Interviewer: The target is a heavy-metal-associated domain-containing protein from Azonexus: MHRQLFKVGGLNDIHRMQMLTSAIQDLPSVTHIDISLESSEVDVEHGNFVSPEEILQAIVDAGFDAEYTAH

The starting antibody Fv, numbered sequentially along each chain, is: VH: QVQLQQPGAELVKPGTSMKLSCKASGYSFTFSYMHWVKQRPGQGLEWIGMIYVRYDDTKYNENFKSKATLTVDKSSSTAYMQFSSLTSEDSAVYYCVRVTYSRARFGGATPYWGQGTTLTVSS VL: DIVLTQSPASLAVSLGQRATISCRASESVTKGYVVKLHWYQQKPGQPPKLLIFRGSILESGIPVRFSGSGSRTDFTLTINPVEADDVATYYCHQYKSLSWTFGSGTKLEIK

Co-folded model of the target and the binder:
């Protein structure tokens, strides 16, 4: 099991949070998503049938600025 | 524009091994998932397995684990399904189905179906 | 495996009437707000054609007389009004698991 933390810009209301969550939840092998509005971070737990690069692309395609960050 | 090229028809004798091809054209082959689906004449759709192209990781339907082996050749953007020892029960149309990460609209896994290969195993 | 039970197996409908096709899953195919179920139309000699993705979203180029509804385990495809071009077999498909499953199909005919 792998975990990747992202810093995400544009998380400014519940609607945007639902959009982000849904974009990541559609990917295969995603097991857990934790969003912190206070720190603007998203922590994603995933298996081997998805890559951090695809998760980042999902976030960007949903209309958010995003980058990898460390735990 | 995503396209998948499959041979239209194959006629083979029982006991033969063979390899079906599915050549993808389009962007980001390494970020895609290739699924294979069987359909016997007049029957429904049966999932065989999938390969995650980025890592060559596979998952199979238990009923097909001893029948089929899925591989990819990344340099030619081609997915393959290898059959062991064919029988008349293997006569069907075989589809490759590419699932790619779509842009922005709903974030959805978008399936792209090949035209299918009609395999006839004549006894 | 997630079993999809489709009903009816066949359906004959007069032109201009409503057709309703059901798909029931043995466990939820919804994750959070994401319904991981598609509907396809298949005509003889052709691959399945995507109609409705994620339970209710109409694919580009598909007429608005097709609609999908449902969540979790119970899903409905509605064709209203039915036209001659709609003669086909219809399948539901779950992708919540990487081990895909399909409904057994519903053949639609015109009476």
């Amino acid at each position: 099991m792998h975990r990747q933390l992202f810093k995400v810009g544009g998380l400014n209301d519940i609607h945007r949070m639902q959009m982000l969550t849904s974009a990541i939840q559609d990917l295969p092998s995603v097991t857990h998503i934790d969003i912190s509005l206070e720190s603007s971070e998203v922590d994603v737990e995933h298996g081997n049938f998805v890559s951090p690069e695809e998760i980042l692309q999902a976030i960007v395609d949903a209309g958010f600025d995003a980058e990898y960050t460390a735990h | 524009q995503v396209q998948l090229q499959q041979p239209g028809a194959e006629l083979v004798k029982p006991g033969t091994s063979m390899k079906l091809s599915c050549k993808a054209s389009g962007y980001s082959f390494t970020f895609s998932y290739m699924h294979w689906v069987k359909q016997r004449p007049g029957q429904g759709l049966e999932w065989i397995g999938m390969i995650y192209v980025r890592y060559d990781d596979t998952k199979y339907n238990e009923n097909f684990k001893s029948k089929a082996t899925l591989t990819v050749d990344k340099s030619s953007s081609t997915a393959y399904m290898q059959f062991s020892s064919l029988t008349s029960e293997d006569s069907a149309v075989y589809y490759c189905v590419r699932v790619t990460y779509s842009r922005a609209r709903f974030g959805g896994a978008t399936p792209y179906w090949g035209q299918g290969t009609t395999l006839t195993v004549s006894s | 495996d997630i079993v999809l039970t489709q009903s009816p197996a066949s359906l004959a409908v007069s032109l201009g009437q409503r057709a309703t096709i059901s798909c029931r899953a043995s466990e939820s195919v919804t994750k959070g707000y994401v319904v991981k179920l598609h509907w396809y139309q298949q005509k003889p000699g052709q691959p399945p054609k995507l109609l409705i993705f994620r339970g209710s979203i109409l694919e580009s180029g598909i007429p608005v007389r097709f609609s999908g509804s449902g969540s979790r385990t119970d899903f409905t495809l509605t064709i209203n009004p039915v036209e001659a071009d709609d003669v086909a077999t219809y399948y539901c498909h779950q992708y919540k698991s990487l081990s895909w499953t399909f409904g057994s199909g519903t053949k639609l005919e015109i009476k």

Designer: Every structure and binding outcome here comes from computation, not measurement.

Interviewer: Does VL p.Lys36His improve complementarity with the target?

Designer: No, predicted binding worsens. In CDR-L1, Lys36 hydrogen-bonds to the backbone of target Gln25 and Asp26. Histidine still rests against Asp26 but makes neither bond, probably because it lacks lysine's reach.

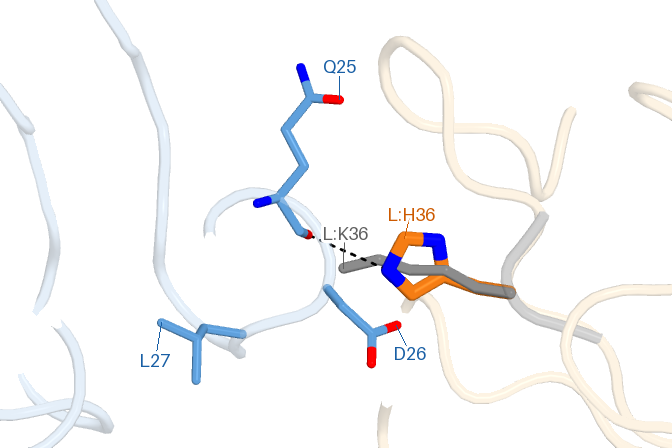
VL p.Lys36His near target Gln25 and Asp26, with the old side chain gray, the new one orange and target residues blue. In every panel, a dashed line is a polar contact in that particular model; the text goes by what most predictions agree on, which may be fewer bonds.

Interviewer: Does binding survive VH p.Tyr101Glu/p.Arg103Tyr with VL p.Lys31Leu intact?

Designer: No, it is predicted to weaken sharply, with no reliable bound arrangement. Previously, Tyr101 in CDR-H3 lies against target Leu27, VH Arg103 grazes target Asp61, and VL Lys31 bonds to the target's Val30 backbone. Putting a charge beside leucine may be costly, but the three substitutions cannot be separated.

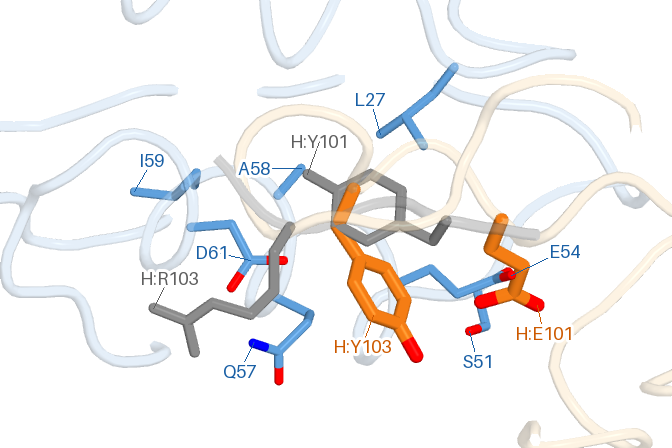
VH p.Tyr101Glu/p.Arg103Tyr overlaid on the earlier pose, near target Leu27, Glu54 and Asp61.

Interviewer: Does VH p.Tyr52Lys weaken or strengthen binding?

Designer: It weakens it, in the prediction. Tyr52 in CDR-H2 covers target Phe49, Val50 and Glu54, and hydrogen-bonds to Glu54 and the Ser51 backbone. Lysine keeps Phe49 and forms a salt bridge with Glu54, which apparently cannot replace the ring's broad contact.

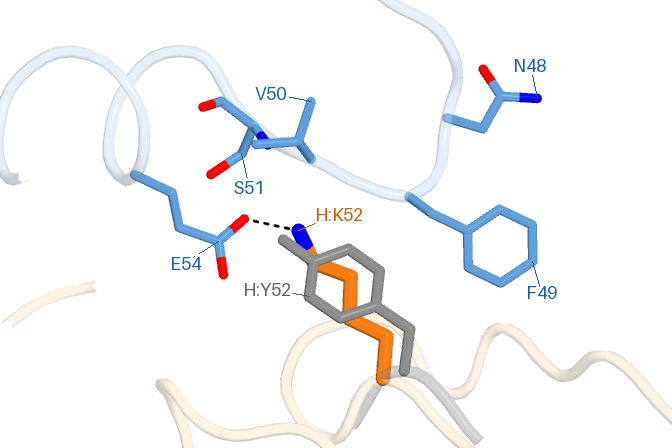
VH p.Tyr52Lys beside target Phe49, Val50, Ser51 and Glu54.

Interviewer: What would you expect from VH p.Ala104Leu with VL p.Val34Phe/p.Tyr95Thr?

Designer: Weaker binding, likely. VL Phe34 touches target Ser22 and Asp26 just as valine does, and VH Leu104 finds no lasting partner. Threonine gives up the hydrogen bond and packing between CDR-L3 Tyr95 and Asp26. That loss may contribute, although VL Lys36 and Arg54 gain salt bridges to the same aspartate.

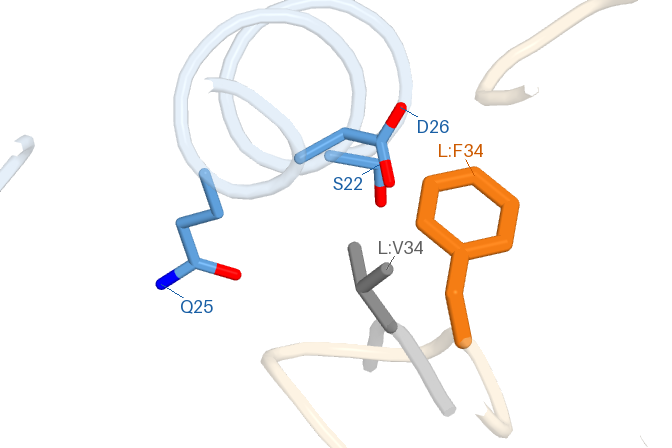
VL p.Val34Phe beside target Ser22, Gln25 and Asp26.

Interviewer: What happens to affinity with VH p.Asp57Asn?

Designer: Predicted affinity rises, making this the incumbent, the design that subsequent trials build on. This CDR-H2 position keeps its contact with target Phe49 and adds a hydrogen bond to the target's Asn48 backbone. The amide can donate a bond where aspartate cannot, which plausibly explains the gain. VH Arg103 also gains a backbone bond to target Asp61.

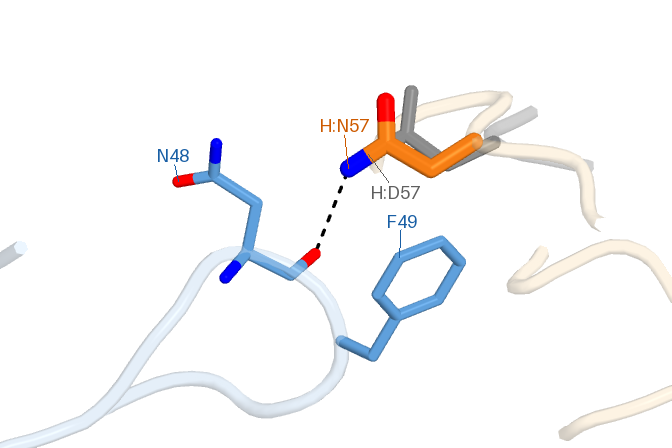
VH p.Asp57Asn beside target Asn48 and Phe49.

Interviewer: Does VH p.Phe31Leu/p.Tyr55Phe with VL p.Gly32Ser improve the fit?

Designer: No, modelled binding worsens. VL Ser32 gains a hydrogen bond to target Gln25, but VH position 31 loses its packing on target Glu53 and Glu54, and VH position 55 now only skims target Ser51. No single substitution can take the blame.

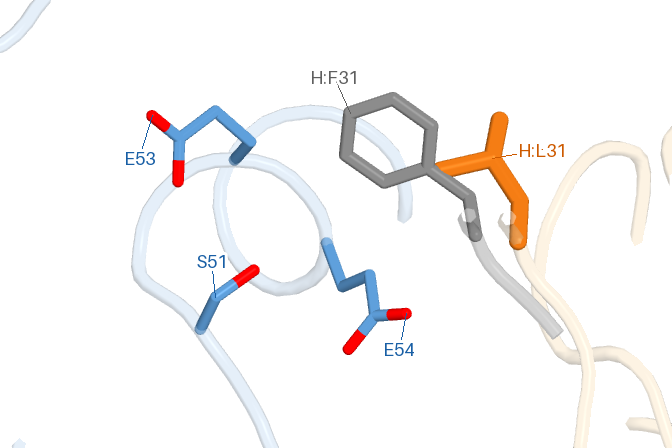
VH p.Phe31Leu near target Ser51, Glu53 and Glu54.

Interviewer: Does binding come through VH p.Tyr52Arg intact?

Designer: No, the predicted loss is large. Arginine reaches target Asn48, Phe49, Val50 and Ser51 and forms a salt bridge with Glu54. However, VH Phe31 and Tyr33 both lose packing on Glu54, and Tyr33 on Phe49 too. I infer that the tyrosine ring supports its aromatic neighbours in a way flexible cations do not.

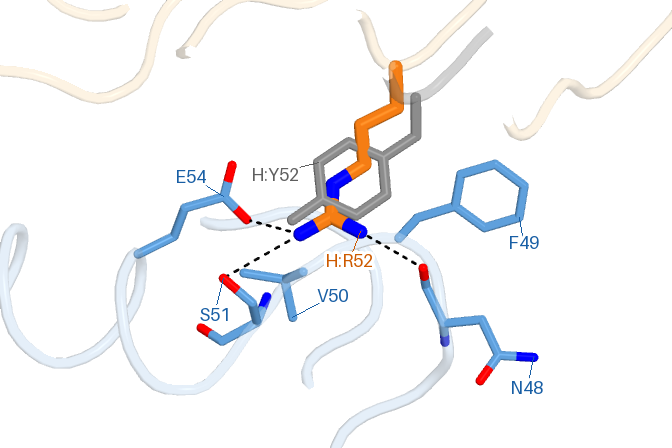
VH p.Tyr52Arg among target Asn48, Phe49, Val50, Ser51 and Glu54.

Interviewer: Does VH p.Arg54His/p.Tyr55Arg/p.Ala109Gly weaken or strengthen binding?

Designer: It strengthens predicted binding, and all three substitutions enter the incumbent. The contacts do not explain why. In CDR-H2, position 54 loses its salt bridge to target Glu53, and position 55 trades packing on target Ser51 for glancing contacts. In CDR-H3, position 109 loses its backbone bond to target Asp26.

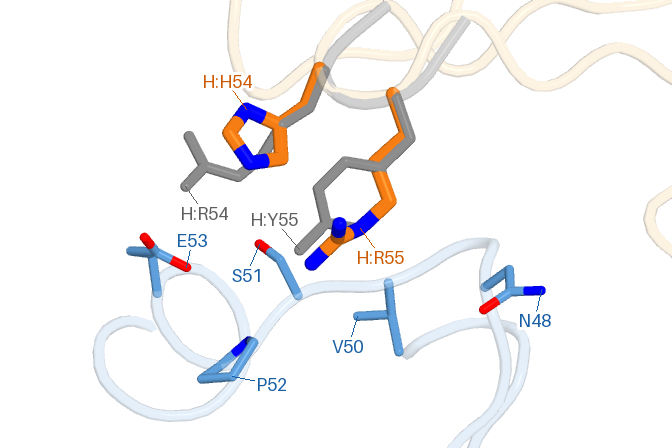
VH p.Arg54His/p.Tyr55Arg near target Asn48, Val50, Ser51 and Glu53.

Interviewer: What would you expect from VH p.Met50Tyr/p.Tyr52Gly/p.Arg105Tyr?

Designer: Expect much weaker binding, with no dependable docked structure. In the incumbent, Met50 and Tyr52 both press on target Phe49, while Arg105 has no stable partner. Removing the Tyr52 side chain is a likely cause given the earlier substitutions there, though a bulkier residue 50 could also crowd the site.

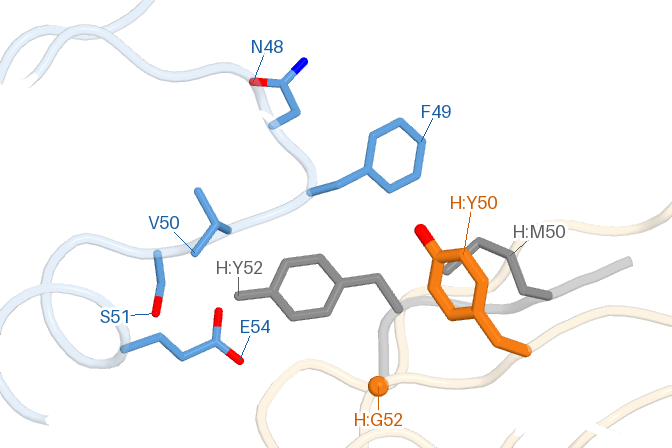
VH p.Met50Tyr/p.Tyr52Gly near target Phe49, Val50, Ser51 and Glu54.

Interviewer: What happens to affinity with VH p.Tyr33Leu and VL p.Lys36Arg/p.Arg54Gly?

Designer: Computed affinity falls steeply. Tyr33 in CDR-H1 contacts target Pro28, Phe49 and Glu54, hydrogen-bonding to the latter two; leucine retains only Pro28. VL Arg36 swaps lysine's backbone bonds for a salt bridge to target Asp26, and VL position 54 loses its faint touch there. Both chains shed hydrogen bonds, so the damage may be shared.

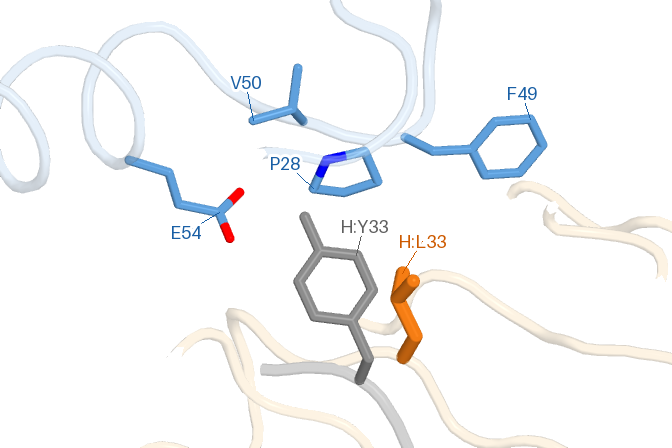
VH p.Tyr33Leu near target Pro28, Phe49 and Glu54.

Interviewer: Does VH p.Tyr101Lys improve complementarity?

Designer: No, predicted binding is far worse. The tyrosine lies across target Asp26, Leu27 and Pro28, whereas lysine only brushes Leu27, Glu54, Ala58 and Asp61. VH Tyr33 and VL Leu98 lose packing too. Despite the nearby acids, this spot seems to need a broad ring more than a charge.

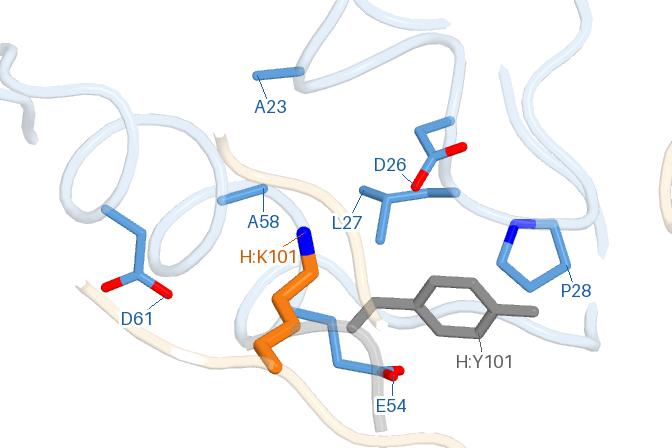
VH p.Tyr101Lys near target Asp26, Leu27, Pro28, Glu54 and Asp61.

Interviewer: Does binding survive VH p.Tyr33Ile/p.Tyr52Glu/p.Ser102Thr?

Designer: No, it is predicted to weaken greatly, and no convincing complex emerges. Ser102 is only marginally in contact, near target Gln57 and Asp61. More plausibly, the trouble is removing both tyrosines that grip target Phe49 and Glu54 while placing a negative charge near that glutamate.

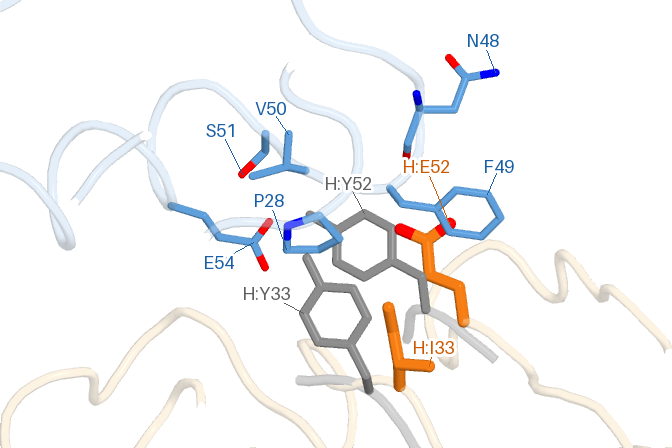
VH p.Tyr33Ile/p.Tyr52Glu near target Pro28, Phe49 and Glu54.

Interviewer: Does VH p.Arg105Ile with VL p.Tyr95Val/p.Leu98Ile weaken or strengthen binding?

Designer: It weakens modelled binding. VH position 105 has no lasting contact either way. In CDR-L3, valine drops the Tyr95 hydrogen bond to target Asp26, and Ile98 keeps target Phe49 but loses Pro28. A new salt bridge from VL Lys36 to Asp26 apparently fails to compensate.

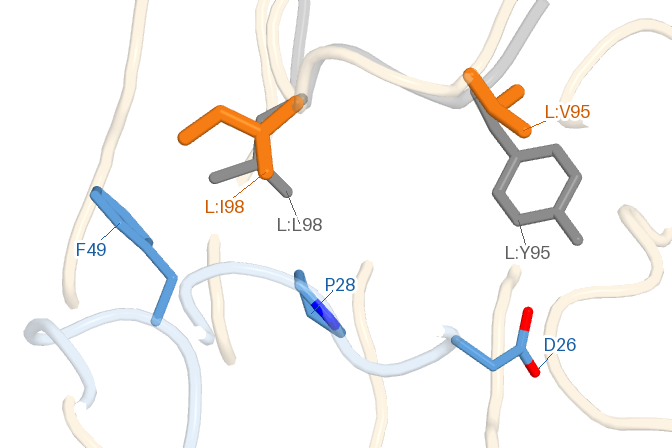
VL p.Tyr95Val/p.Leu98Ile near target Asp26, Pro28 and Phe49.

Interviewer: What would you expect from VH p.Val99Ala?

Designer: Expect roughly unchanged binding, so the incumbent stays. Neither side chain at this CDR-H3 position holds a contact with the target, which probably explains the tolerance.

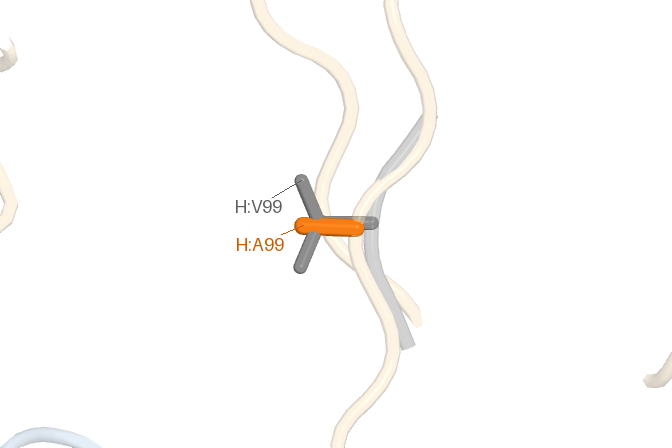
VH p.Val99Ala, with no target residue close enough to show.

Interviewer: What happens to affinity with VH p.Phe31Leu alone?

Designer: Predicted affinity holds about steady, and the substitution is not kept. Leucine in this CDR-H1 position retains target Glu53 and lets go of Glu54. The ring appears dispensable here, hinting that the earlier loss involving this substitution depended on its companions.

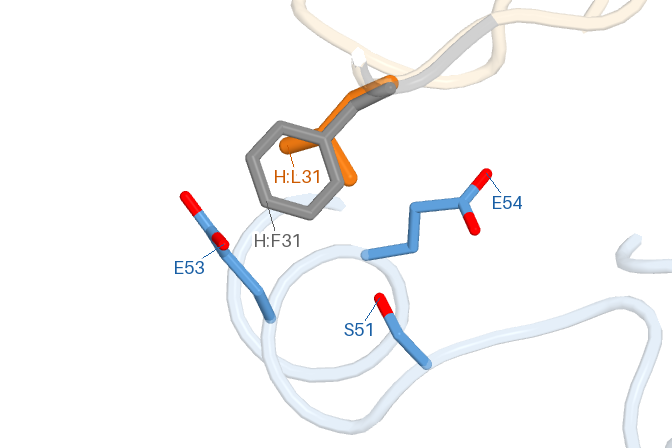
VH p.Phe31Leu beside target Glu53 and Glu54.

Interviewer: Does VH p.Lys59Ile improve complementarity?

Designer: Not appreciably; predicted binding is about the same, and the incumbent stands. Isoleucine turns a slight CDR-H2 touch on target Phe49 into proper packing. With several binder residues already around that ring, another may add little.

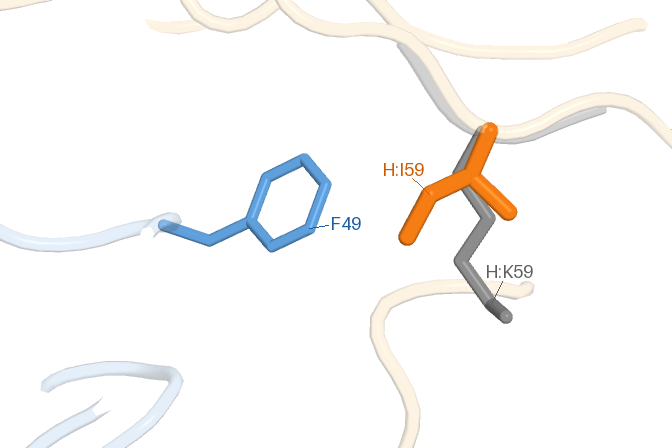
VH p.Lys59Ile beside target Phe49.

Interviewer: Does binding survive VH p.Tyr27His with VL p.Tyr33Leu/p.Val34His intact?

Designer: Yes, and it is predicted to improve, so all three join the incumbent. In CDR-L1, His34 preserves valine's packing on target Gln25 and Asp26 and adds hydrogen bonds to the side chain and backbone of target Ser22. VL Leu33 gives up target Gln18, and VH position 27 remains without a steady partner. A polar ring suits this polar stretch of helix, but its contribution is not isolated.

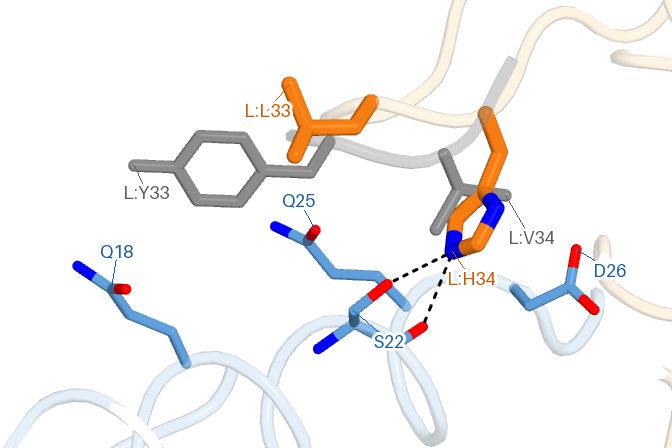
VL p.Tyr33Leu/p.Val34His near target Gln18, Ser22, Gln25 and Asp26.

Interviewer: Does VH p.His27Tyr/p.Tyr33Arg with VL p.His34Val weaken or strengthen binding?

Designer: The prediction is weaker binding. VH Arg33 keeps target Pro28 and the Phe49 backbone bond and forms a salt bridge with Glu54, but loses tyrosine's packing on Phe49 and Glu54. Restoring VL Val34 removes the bonds to target Ser22, while VH position 27 still makes no stable contact. Either loss could matter.

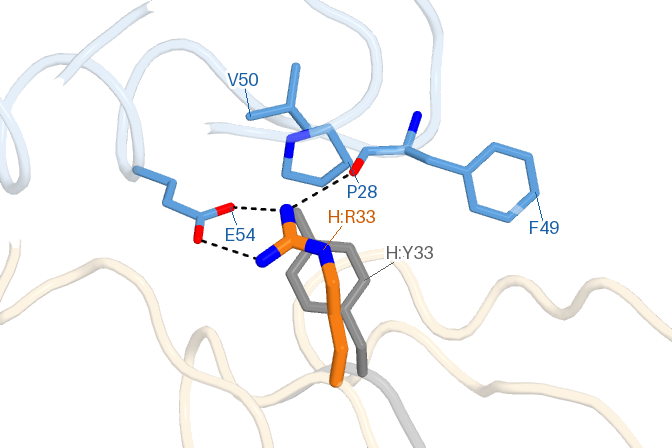
VH p.Tyr33Arg near target Pro28, Phe49 and Glu54.

Interviewer: Which design comes out best overall?

Designer: The one carrying VH p.Tyr27His/p.Arg54His/p.Tyr55Arg/p.Asp57Asn/p.Ala109Gly and VL p.Tyr33Leu/p.Val34His. It is predicted to bind far better than the start, with a confidently modelled interface. Its sequence is: VH: QVQLQQPGAELVKPGTSMKLSCKASGHSFTFSYMHWVKQRPGQGLEWIGMIYVHRDNTKYNENFKSKATLTVDKSSSTAYMQFSSLTSEDSAVYYCVRVTYSRARFGGGTPYWGQGTTLTVSS VL: DIVLTQSPASLAVSLGQRATISCRASESVTKGLHVKLHWYQQKPGQPPKLLIFRGSILESGIPVRFSGSGSRTDFTLTINPVEADDVATYYCHQYKSLSWTFGSGTKLEIK

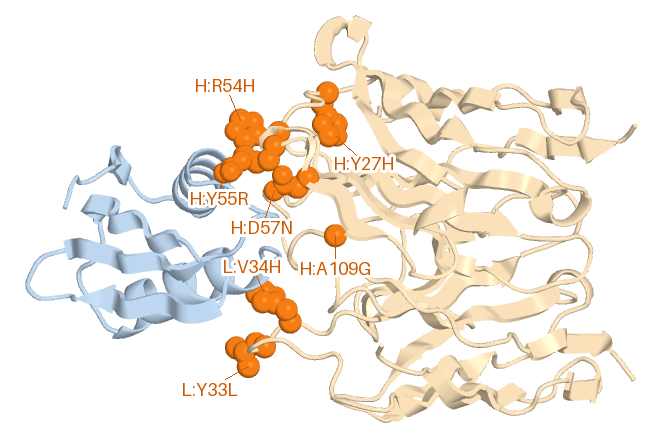
The final complex, with the target pale blue, the binder pale orange and side chains that differ from the start as orange spheres.

Interviewer: What does this target want from a binder?

Designer: The predictions favor an aromatic core. VH Tyr33 and Tyr52 supply rings for target Phe49 and hydroxyls for Glu54, while VH Tyr101 covers target Asp26 through Pro28. VH Met50 and VL Leu98 add hydrophobic contact around Phe49, and a neutral amide at VH 57 reaches the target's Asn48 backbone.

Along the target helix from Ser22 to Asp26, they favor hydrogen-bond donors: long lysines at VL 31 and 36, and probably histidine at VL 34. VL Tyr95 is prudent to keep, since both trials replacing it fare worse, though it has other substitutions alongside each time and no steady contact in the final model. VH 31, 59 and 99 tolerate the aliphatic replacements tried.

Above all, the predictions argue against trading the core tyrosines for charged or smaller residues. The target offers several acidic side chains, but a new salt bridge does not make up for a lost core ring in any of these trials.